The target is a SpoOB alpha-helical domain-containing protein from Virgibacillus, or possibly one domain of it: MGGIMVEKDVVQALQHYRHDLMNDLQIVQGYLSMGKADKAEAKVKEWMEYFNEERKLMSLKAPSFILWVIQFNSRYENFRLSYTIHTENKDLQKIDEKLVEQCNHIMEDFINTSNDQELYNLKLKLSLTENPSKINVRICLDHEKENINSGNMDENIEIMLIG

The starting design is a 73-residue minibinder: MSFFRGLDLEMNILLLADAFILAALGISEDLLDRIAERIYRADRDRLERQGMTYEEFRREFRENYREYRGRFA

Structure prediction before any mutation:
Amino acid sequence: MGGIMVEKDVVQALQHYRHDLMNDLQIVQGYLSMGKADKAEAKVKEWMEYFNEERKLMSLKAPSFILWVIQFNSRYENFRLSYTIHTENKDLQKIDEKLVEQCNHIMEDFINTSNDQELYNLKLKLSLTENPSKINVRICLDHEKENINSGNMDENIEIMLIG
Amino acid sequence: MSFFRGLDLEMNILLLADAFILAALGISEDLLDRIAERIYRADRDRLERQGMTYEEFRREFRENYREYRGRFA
Repeated sequence: MGGIMVEKDVVQALQHYRHDLMNDLQIVQGYLSMGKADKAEAKVKEWMEYFNEERKLMSLKAPSFILWVIQFNSRYENFRLSYTIHTENKDLQKIDEKLVEQCNHIMEDFINTSNDQELYNLKLKLSLTENPSKINVRICLDHEKENINSGNMDENIEIMLIG
Repeated sequence: MSFFRGLDLEMNILLLADAFILAALGISEDLLDRIAERIYRADRDRLERQGMTYEEFRREFRENYREYRGRFA
């Protein structure tokens, strides 16, 4: 009994997902057509790592959050999102909408401190805490892909799993 | 899961990914039918060239959706 999915948003998410999938397939096909098997293999390995995290995301029973992640790059033009899921054994159904609300709040904070001429690579991590009734949500700059920057884009929020 | 009969590999990958995403989102079957119609319209030229009618598409798309839904239950 999650929130109501708006048809327009679902269709847009499918279109964006299809576009990304086609681009990845075409890159691999291009490397193979040029005889660059090593680069094709490297791209496939990179794709397999993303797919593994996507599988974890899809298993969370959190449809609103899944949609939020899929739509991220189209909604926030100056930001790109990667994610790591360490909560795959937790059922997030009861906090699905709250999770989206918290992520939106974090993004409002980041937008307020951002430069619209720059591209920011963000990392979202869902992780376990010492309290089994909570999870942690962290969104921060991906320092492996960015120059060192201020800590203005680093937020941690704990969420109770019950209602 | 079952490949869509008569469609090439690229179309199958895209349509199976569509069904997978929709199943993960847990949409109702009423919404599924409306989205399936939109998907068919968007890909109509290609699907028709490969011999897939809307009725066949809707049936096979729903079957794949239901199979994926079982994996998320």

The site is mostly helical. Target Val10, Leu14, Tyr17, Leu21, Met58, Ile66, Leu67 and Ile70 offer a largely nonpolar surface, with charges at Glu7, Arg18 and Glu54. The binder's first helix does most of the packing, its second adds salt bridges, and its third reaches target Met58.

All structures and binding changes here are computed predictions, not measurements. Each candidate carries one or more binder substitutions and is compared with the reference, the best design so far.

What happens with Ala24Gly, which removes a first-helix methyl group resting against target Met58? The candidate ranks higher and becomes the reference. Gly24 only grazes target Met58 and Ile66, while binder Phe20 gains contact with target Glu54. Glycine usually costs helix stability, but here the missing side chain may let the helix settle closer.

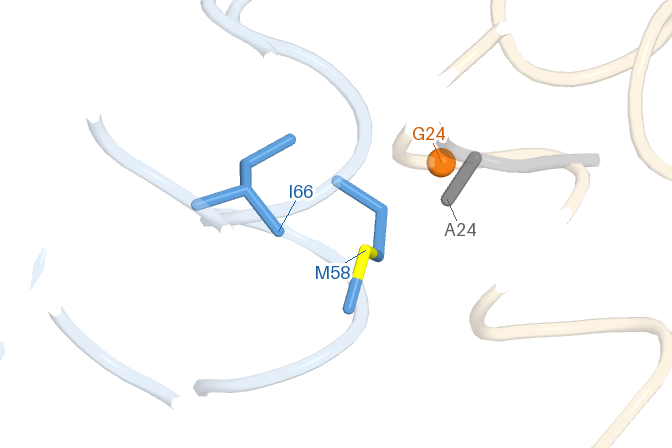
Ala24Gly beside target Met58 and Ile66, with the old side chain gray, the new residue orange and target residues blue. These views use one predicted model apiece and draw its polar contacts as dashes; the text follows the consensus of the predictions, so the two can differ.

In the same helix, binder Ile21 nestles against target Leu14, Tyr17 and Ile70. How does its isomer fare in Ile21Leu? It comes out behind in the prediction. Leucine keeps target Leu14 and Tyr17 but trades Ile70 for Ala13, and binder Phe20 picks up target Arg55. Isoleucine's branching probably suits the reach toward target Ile70 better.

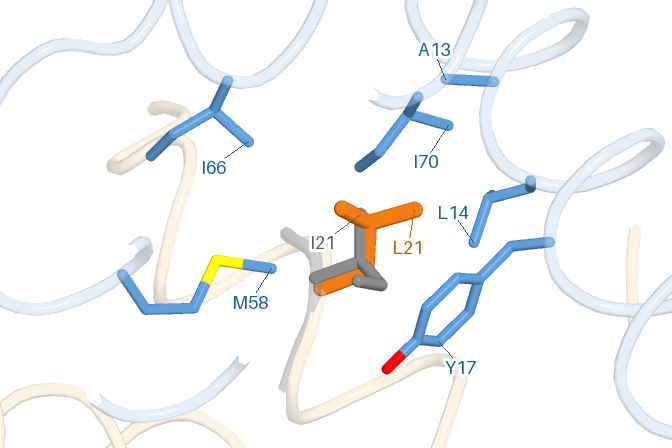
Ile21Leu among target Ala13, Leu14, Tyr17 and Ile70.

What does Gly24Gln do, placing a long polar side chain where the binder skims target Met58 and Ile66? The calculation strongly disfavors it. No reliable bound arrangement emerges, so there are no new contacts to read, but glutamine may be too bulky and polar for this spot.

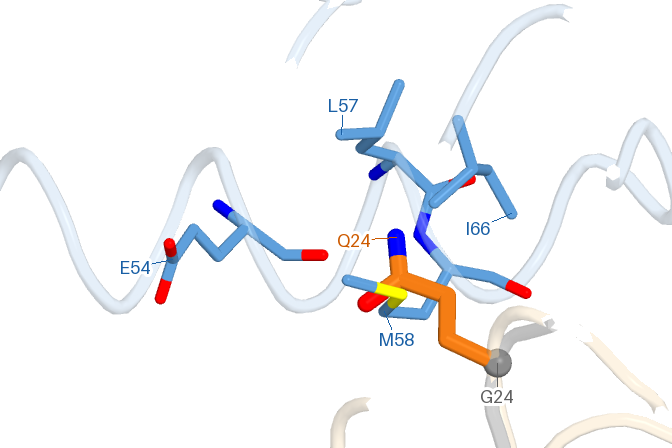
Gly24Gln laid onto the earlier design's pose, near target Glu54, Met58 and Ile66.

On the binder's first helix, Asp18 touches target Leu14 and forms a salt bridge with target Arg18, while Phe20 lies against target Glu54 and Met58. What follows from Asp18Glu + Phe20Tyr? The pair is computed to be favorable and is carried forward. Both residues keep the same partners, so the contacts do not explain the gain. A longer acid might bridge more comfortably, or a hydroxyl might suit the ring's partly polar surroundings, but neither substitution can be credited alone.

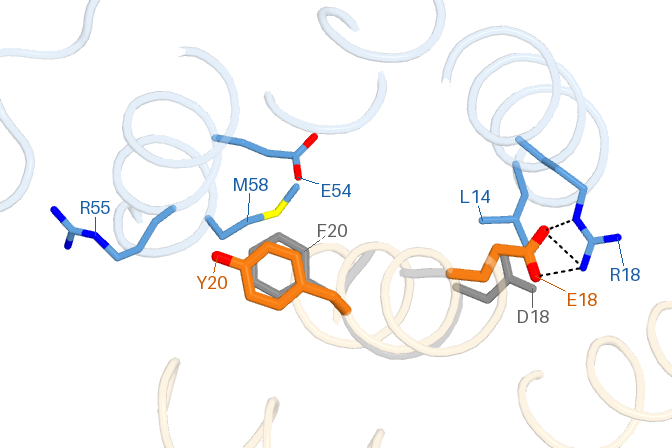
Asp18Glu + Phe20Tyr with target Leu14, Arg18, Glu54 and Met58.

In the second helix, binder Arg34 leans on target Glu7 and pairs with its charge, while binder Ile39 brushes target Leu14 and Arg18. Where does Arg34Tyr + Ile39Met land? It ranks far lower, and the binder cannot be placed with confidence. Losing the salt bridge is a plausible cause, though the methionine may contribute.

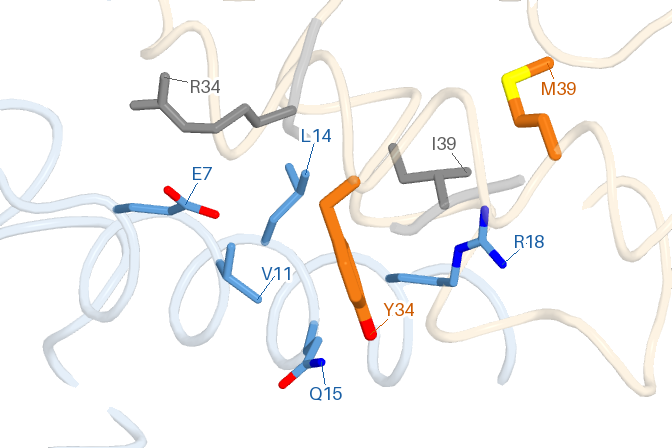
Arg34Tyr + Ile39Met overlaid on the earlier pose, with target Glu7, Leu14 and Arg18.

What about Tyr20Glu + Leu31Arg, replacing the ring against target Glu54 and Met58 and a second-helix leucine against target Glu7? This candidate comes out far behind in the prediction. Binder Glu20 sits close to the like charge of target Glu54, and Arg31 hardly reaches target Gly3 and Glu7. The binder shifts, separating its Ile13 from target Leu21 and Leu25, and its own Leu25 from target Met5. Repulsion and lost aromatic packing probably both play a part.

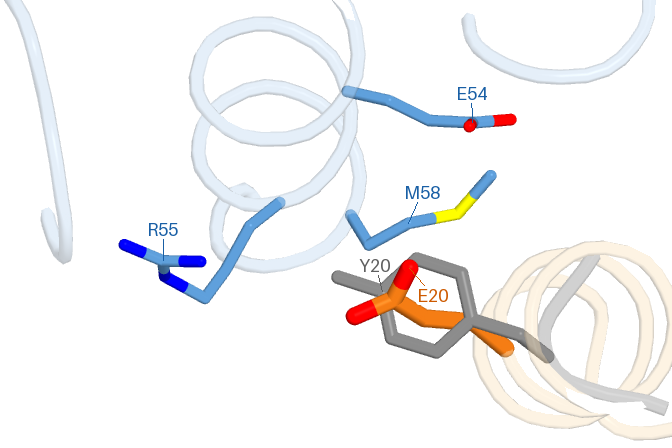
Tyr20Glu near target Glu54, Arg55 and Met58.

Binder Leu25, late in the first helix, fits against target Met5, Ile66 and Leu67. How does Leu25Met compare? It is computed to be strongly unfavorable. Methionine keeps those partners and binder Ile21 gains target Met58, so the contacts offer no clear explanation. A flexible, unbranched chain may fill the space less snugly.

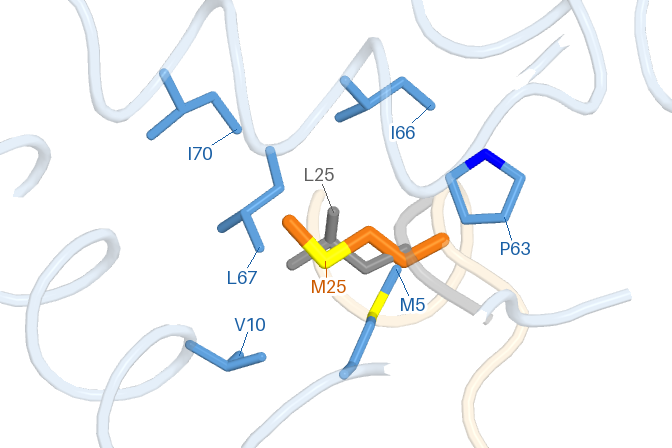
Leu25Met among target Met5, Ile66 and Leu67.

Binder Leu22 in the first helix meets target Leu14, and Ile27 in the following loop lightly touches target Met5 and Val10. What comes of Leu22Met + Ile27Trp? The pair ranks far lower, with no dependable model of the complex. Tryptophan may overcrowd the loop, although its effect cannot be separated from the methionine's.

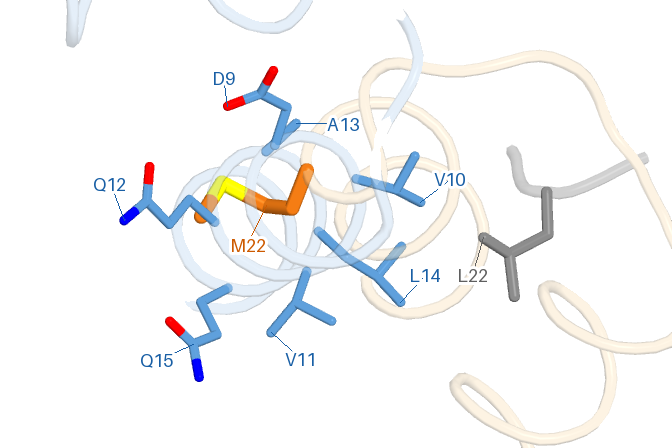
Leu22Met laid onto the earlier pose, near target Val10, Val11 and Leu14.

Binder Glu10, in the first helix, grazes target Met22 and Leu25, while binder Glu18 touches target Leu14 and bridges to target Arg18. How does Glu10Ala + Glu18Asp fare? It is heavily disfavored by the calculation. Ala10 has no lasting contact, and Asp18 keeps the same partners. A preference for the longer acid at position 18 would fit the earlier gain, but losing Glu10 could also matter.

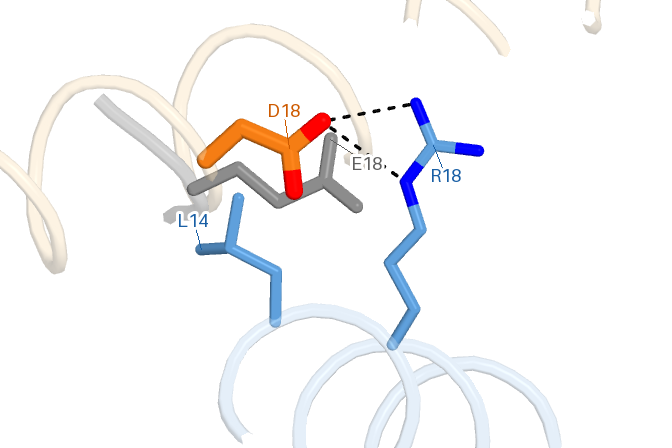
Glu18Asp beside target Leu14 and Arg18.

What is the effect of Phe72Leu, which replaces a third-helix ring lying on target Met58? The candidate comes out about level in the prediction, so the reference keeps phenylalanine. Leucine still meets target Met58, which binder Ile21 now also touches, while binder Ile13 loses target Leu21. This contact seems to need a nonpolar group more than a ring.

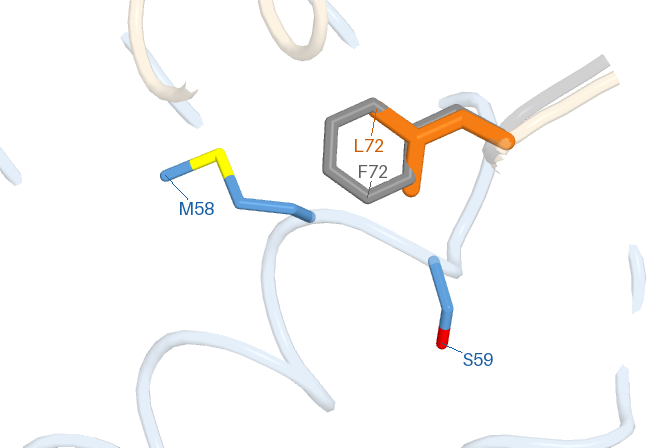
Phe72Leu next to target Met58 and Ser59.

Binder Ile27 skims target Met5 and Val10, and binder Leu31 rests on target Glu7. Where does Ile27Val + Leu31Met rank? It ranks higher, and both substitutions join the reference. The new residues have the same partners, leaving the cause open. A smaller loop residue or a more adaptable chain beside target Glu7 may ease the fit.

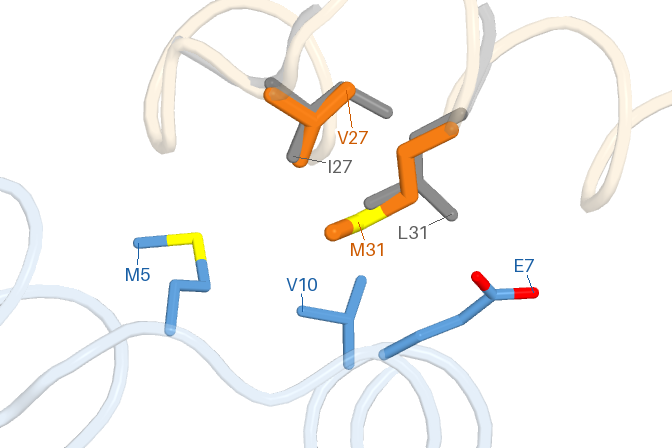
Ile27Val + Leu31Met with target Met5, Glu7 and Val10.

On the first helix, binder Ile13 contacts target Leu21 and Leu25, and Ala17 just reaches target Tyr17 and Leu21. What does Ile13Val + Ala17Thr bring? The calculation disfavors it. Both new residues touch target Leu21, but Val13 exchanges target Leu25 for Trp47, and binder Ile21 loses target Ile70. Redistributing bulk may disturb the packing farther along the helix.

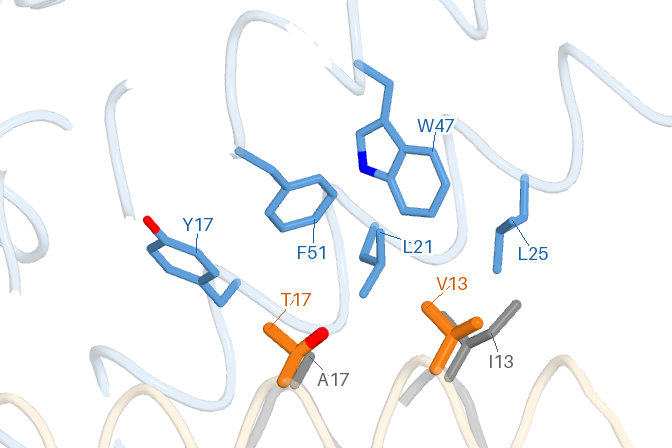
Ile13Val + Ala17Thr among target Tyr17, Leu21, Leu25 and Trp47.

Binder Ile21 sits against target Leu14, Tyr17 and Ile70, and second-helix Asp43 forms a salt bridge with target Arg18. How does Ile21Val + Asp43Leu do? It falls far behind in the prediction. Val21 meets target Met58 instead of Ile70, and Leu43 scarcely touches target Arg18, although binder Glu18 gains packing there. The shorter side chain and the missing salt bridge could each be costly.

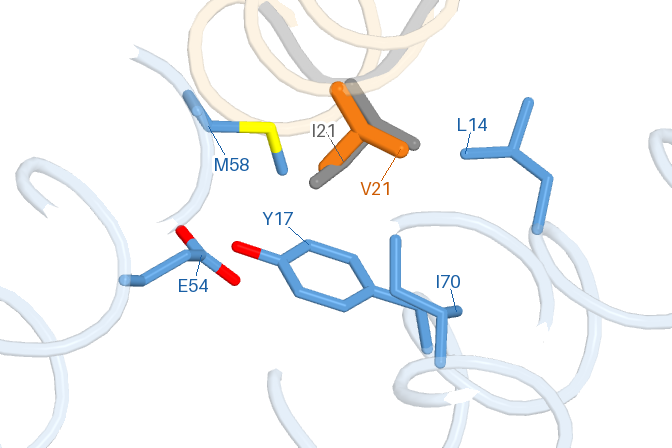
Ile21Val with target Leu14, Tyr17, Met58 and Ile70.

What happens with Leu15Pro, at a first-helix position that only brushes target Arg18? The substitution is computed to be highly unfavorable. Proline makes no stable target contact, while binder Tyr20 gains a hydrogen bond to the backbone of target Arg55. The likely problem lies within the binder, since proline lacks the amide hydrogen that helical hydrogen bonding requires.

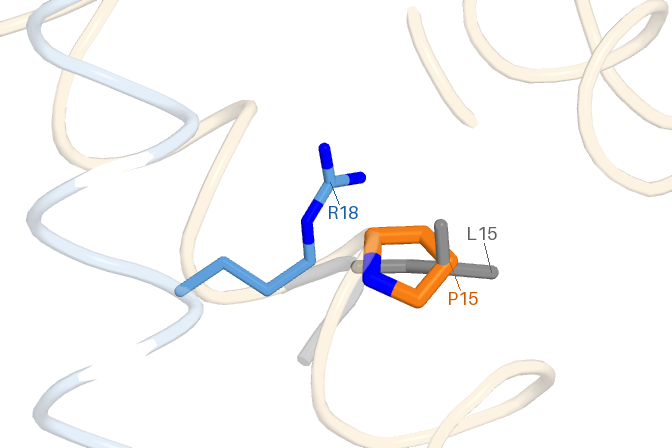
Leu15Pro near target Arg18.

Binder Gly24 lies just within reach of target Met58 and Ile66, and binder Phe72 rests on that same methionine. How does Gly24Met + Phe72Leu compare? It ranks much lower. Met24 presses on target Met58, while Leu72 only grazes target Lys61. Binder Leu25 and Val27 gain packing with target Pro63 and Val10, respectively, but binder Tyr20 loses target Glu54 and Ile21 loses target Ile70. Since Phe72Leu alone is roughly neutral on an earlier reference, bulk at position 24 is the likelier cause.

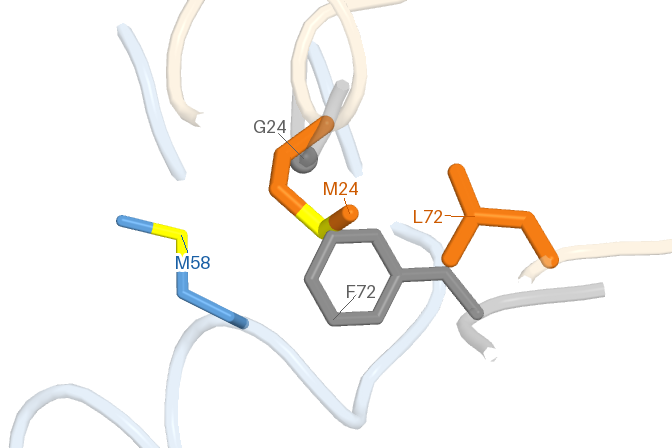
Gly24Met + Phe72Leu around target Met58.

Binder Glu18 touches target Leu14 and pairs with target Arg18, while the binder's terminal Ala73 skims target Lys61. What follows from Glu18Thr + Ala73Val? The calculation strongly disfavors the pair. Thr18 touches the same partners without a salt bridge, and Val73 remains peripheral. Packing also rearranges: binder Glu10 gains target Met22, Tyr20 loses target Glu54, Ile21 moves from target Ile70 to Met58, and Ile35 from target Val10 to Leu14. The lost charge is the more plausible trigger.

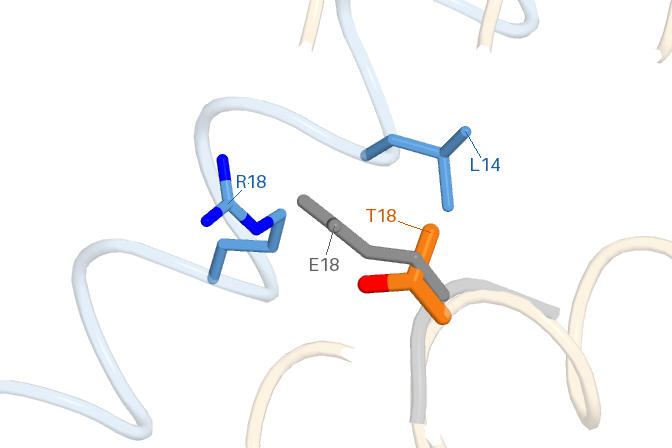
Glu18Thr beside target Leu14 and Arg18.

What about Met31His + Asp43Lys, which changes the second helix's packing against target Glu7 and its salt bridge to target Arg18? The candidate comes out far behind in the prediction, and its position on the target is uncertain. Lysine would bring a positive charge toward the arginine, so repulsion is a reasonable guess, though histidine may also fit poorly.

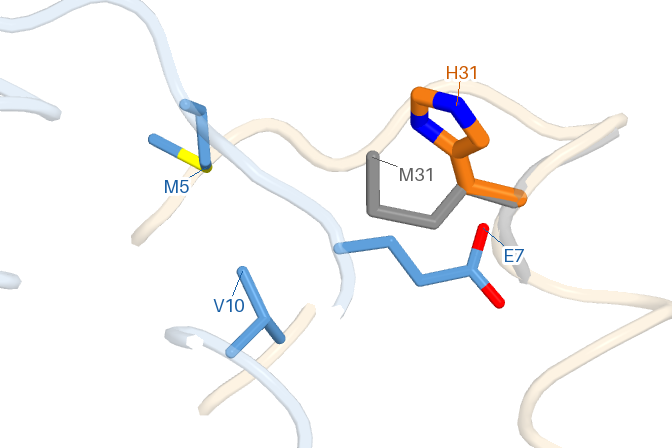
Met31His overlaid on the earlier pose, with target Met5, Glu7 and Val10.

Binder Glu18 engages target Leu14 and Arg18, and binder Leu25 now sits among target Met5, Val10, Ile66 and Leu67. Where does Glu18Leu + Leu25Phe land? It ranks far below the reference and yields no trustworthy bound structure. Leucine cannot form the salt bridge, and phenylalanine may be too large for its nonpolar niche.

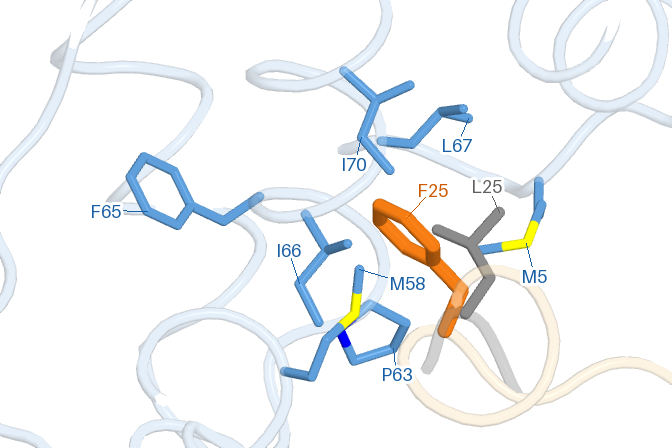
Leu25Phe laid onto the earlier pose, among target Met5, Ile66 and Leu67.

Binder Glu18 lies on target Leu14 and bridges to target Arg18, which binder Ile39 touches only lightly. What do the aromatic rings of Glu18Trp + Ile39Tyr do? They are computed to be very unfavorable. Both contact target Leu14, and Trp18 also hydrogen-bonds to its backbone and leans on target Arg18. However, neither position 18 nor binder Asp43 retains its salt bridge, and binder Leu14 loses target Leu21 and Met22. The new contacts apparently cannot repay those they displace.

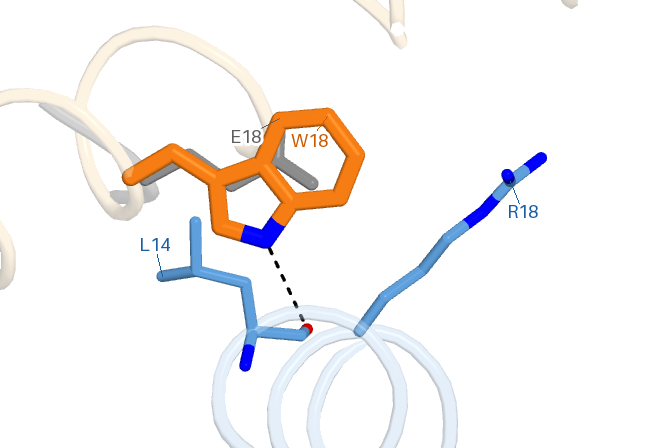
Glu18Trp with target Leu14 and Arg18.

The best design overall carries Asp18Glu + Phe20Tyr + Ala24Gly + Ile27Val + Leu31Met. It ranks far higher than the start, and its interface is predicted with confidence.

Its sequence is: MSFFRGLDLEMNILLLAEAYILAGLGVSEDMLDRIAERIYRADRDRLERQGMTYEEFRREFRENYREYRGRFA

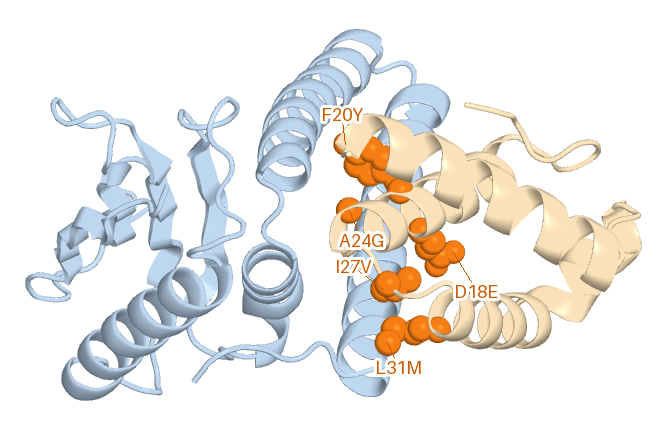
The final complex, with the target pale blue, the binder pale orange and side chains that differ from the start as orange spheres.

Against this target, the predictions favor a closely fitted, largely nonpolar first helix. Binder Ile13 and Leu14 cover the region around target Leu21, Ile21 spans target Leu14, Tyr17 and Ile70, Leu22 meets target Leu14, and Leu25 sits among target Met5, Val10, Ile66 and Leu67. Shape appears to matter, since even conservative replacements of binder Ile21 or Leu25 rank lower. Around target Met58, the favored binder has glycine at 24, tyrosine at 20 and a nonpolar residue at 72.

The predictions also favor complementary charges beside this core: binder Glu18 and Asp43 for target Arg18, and binder Arg34 for target Glu7. Nearby, binder Val27 and Met31 are favored as a pair, and Ile35 supplies nonpolar packing against target Val10 and Val11.

The calculations argue against bulk at binder position 24 and proline within the first helix. Paired substitutions suggest, less directly, avoiding an acid facing target Glu54, the loss of salt bridges, and large rings at binder positions 18, 25, 27 or 39.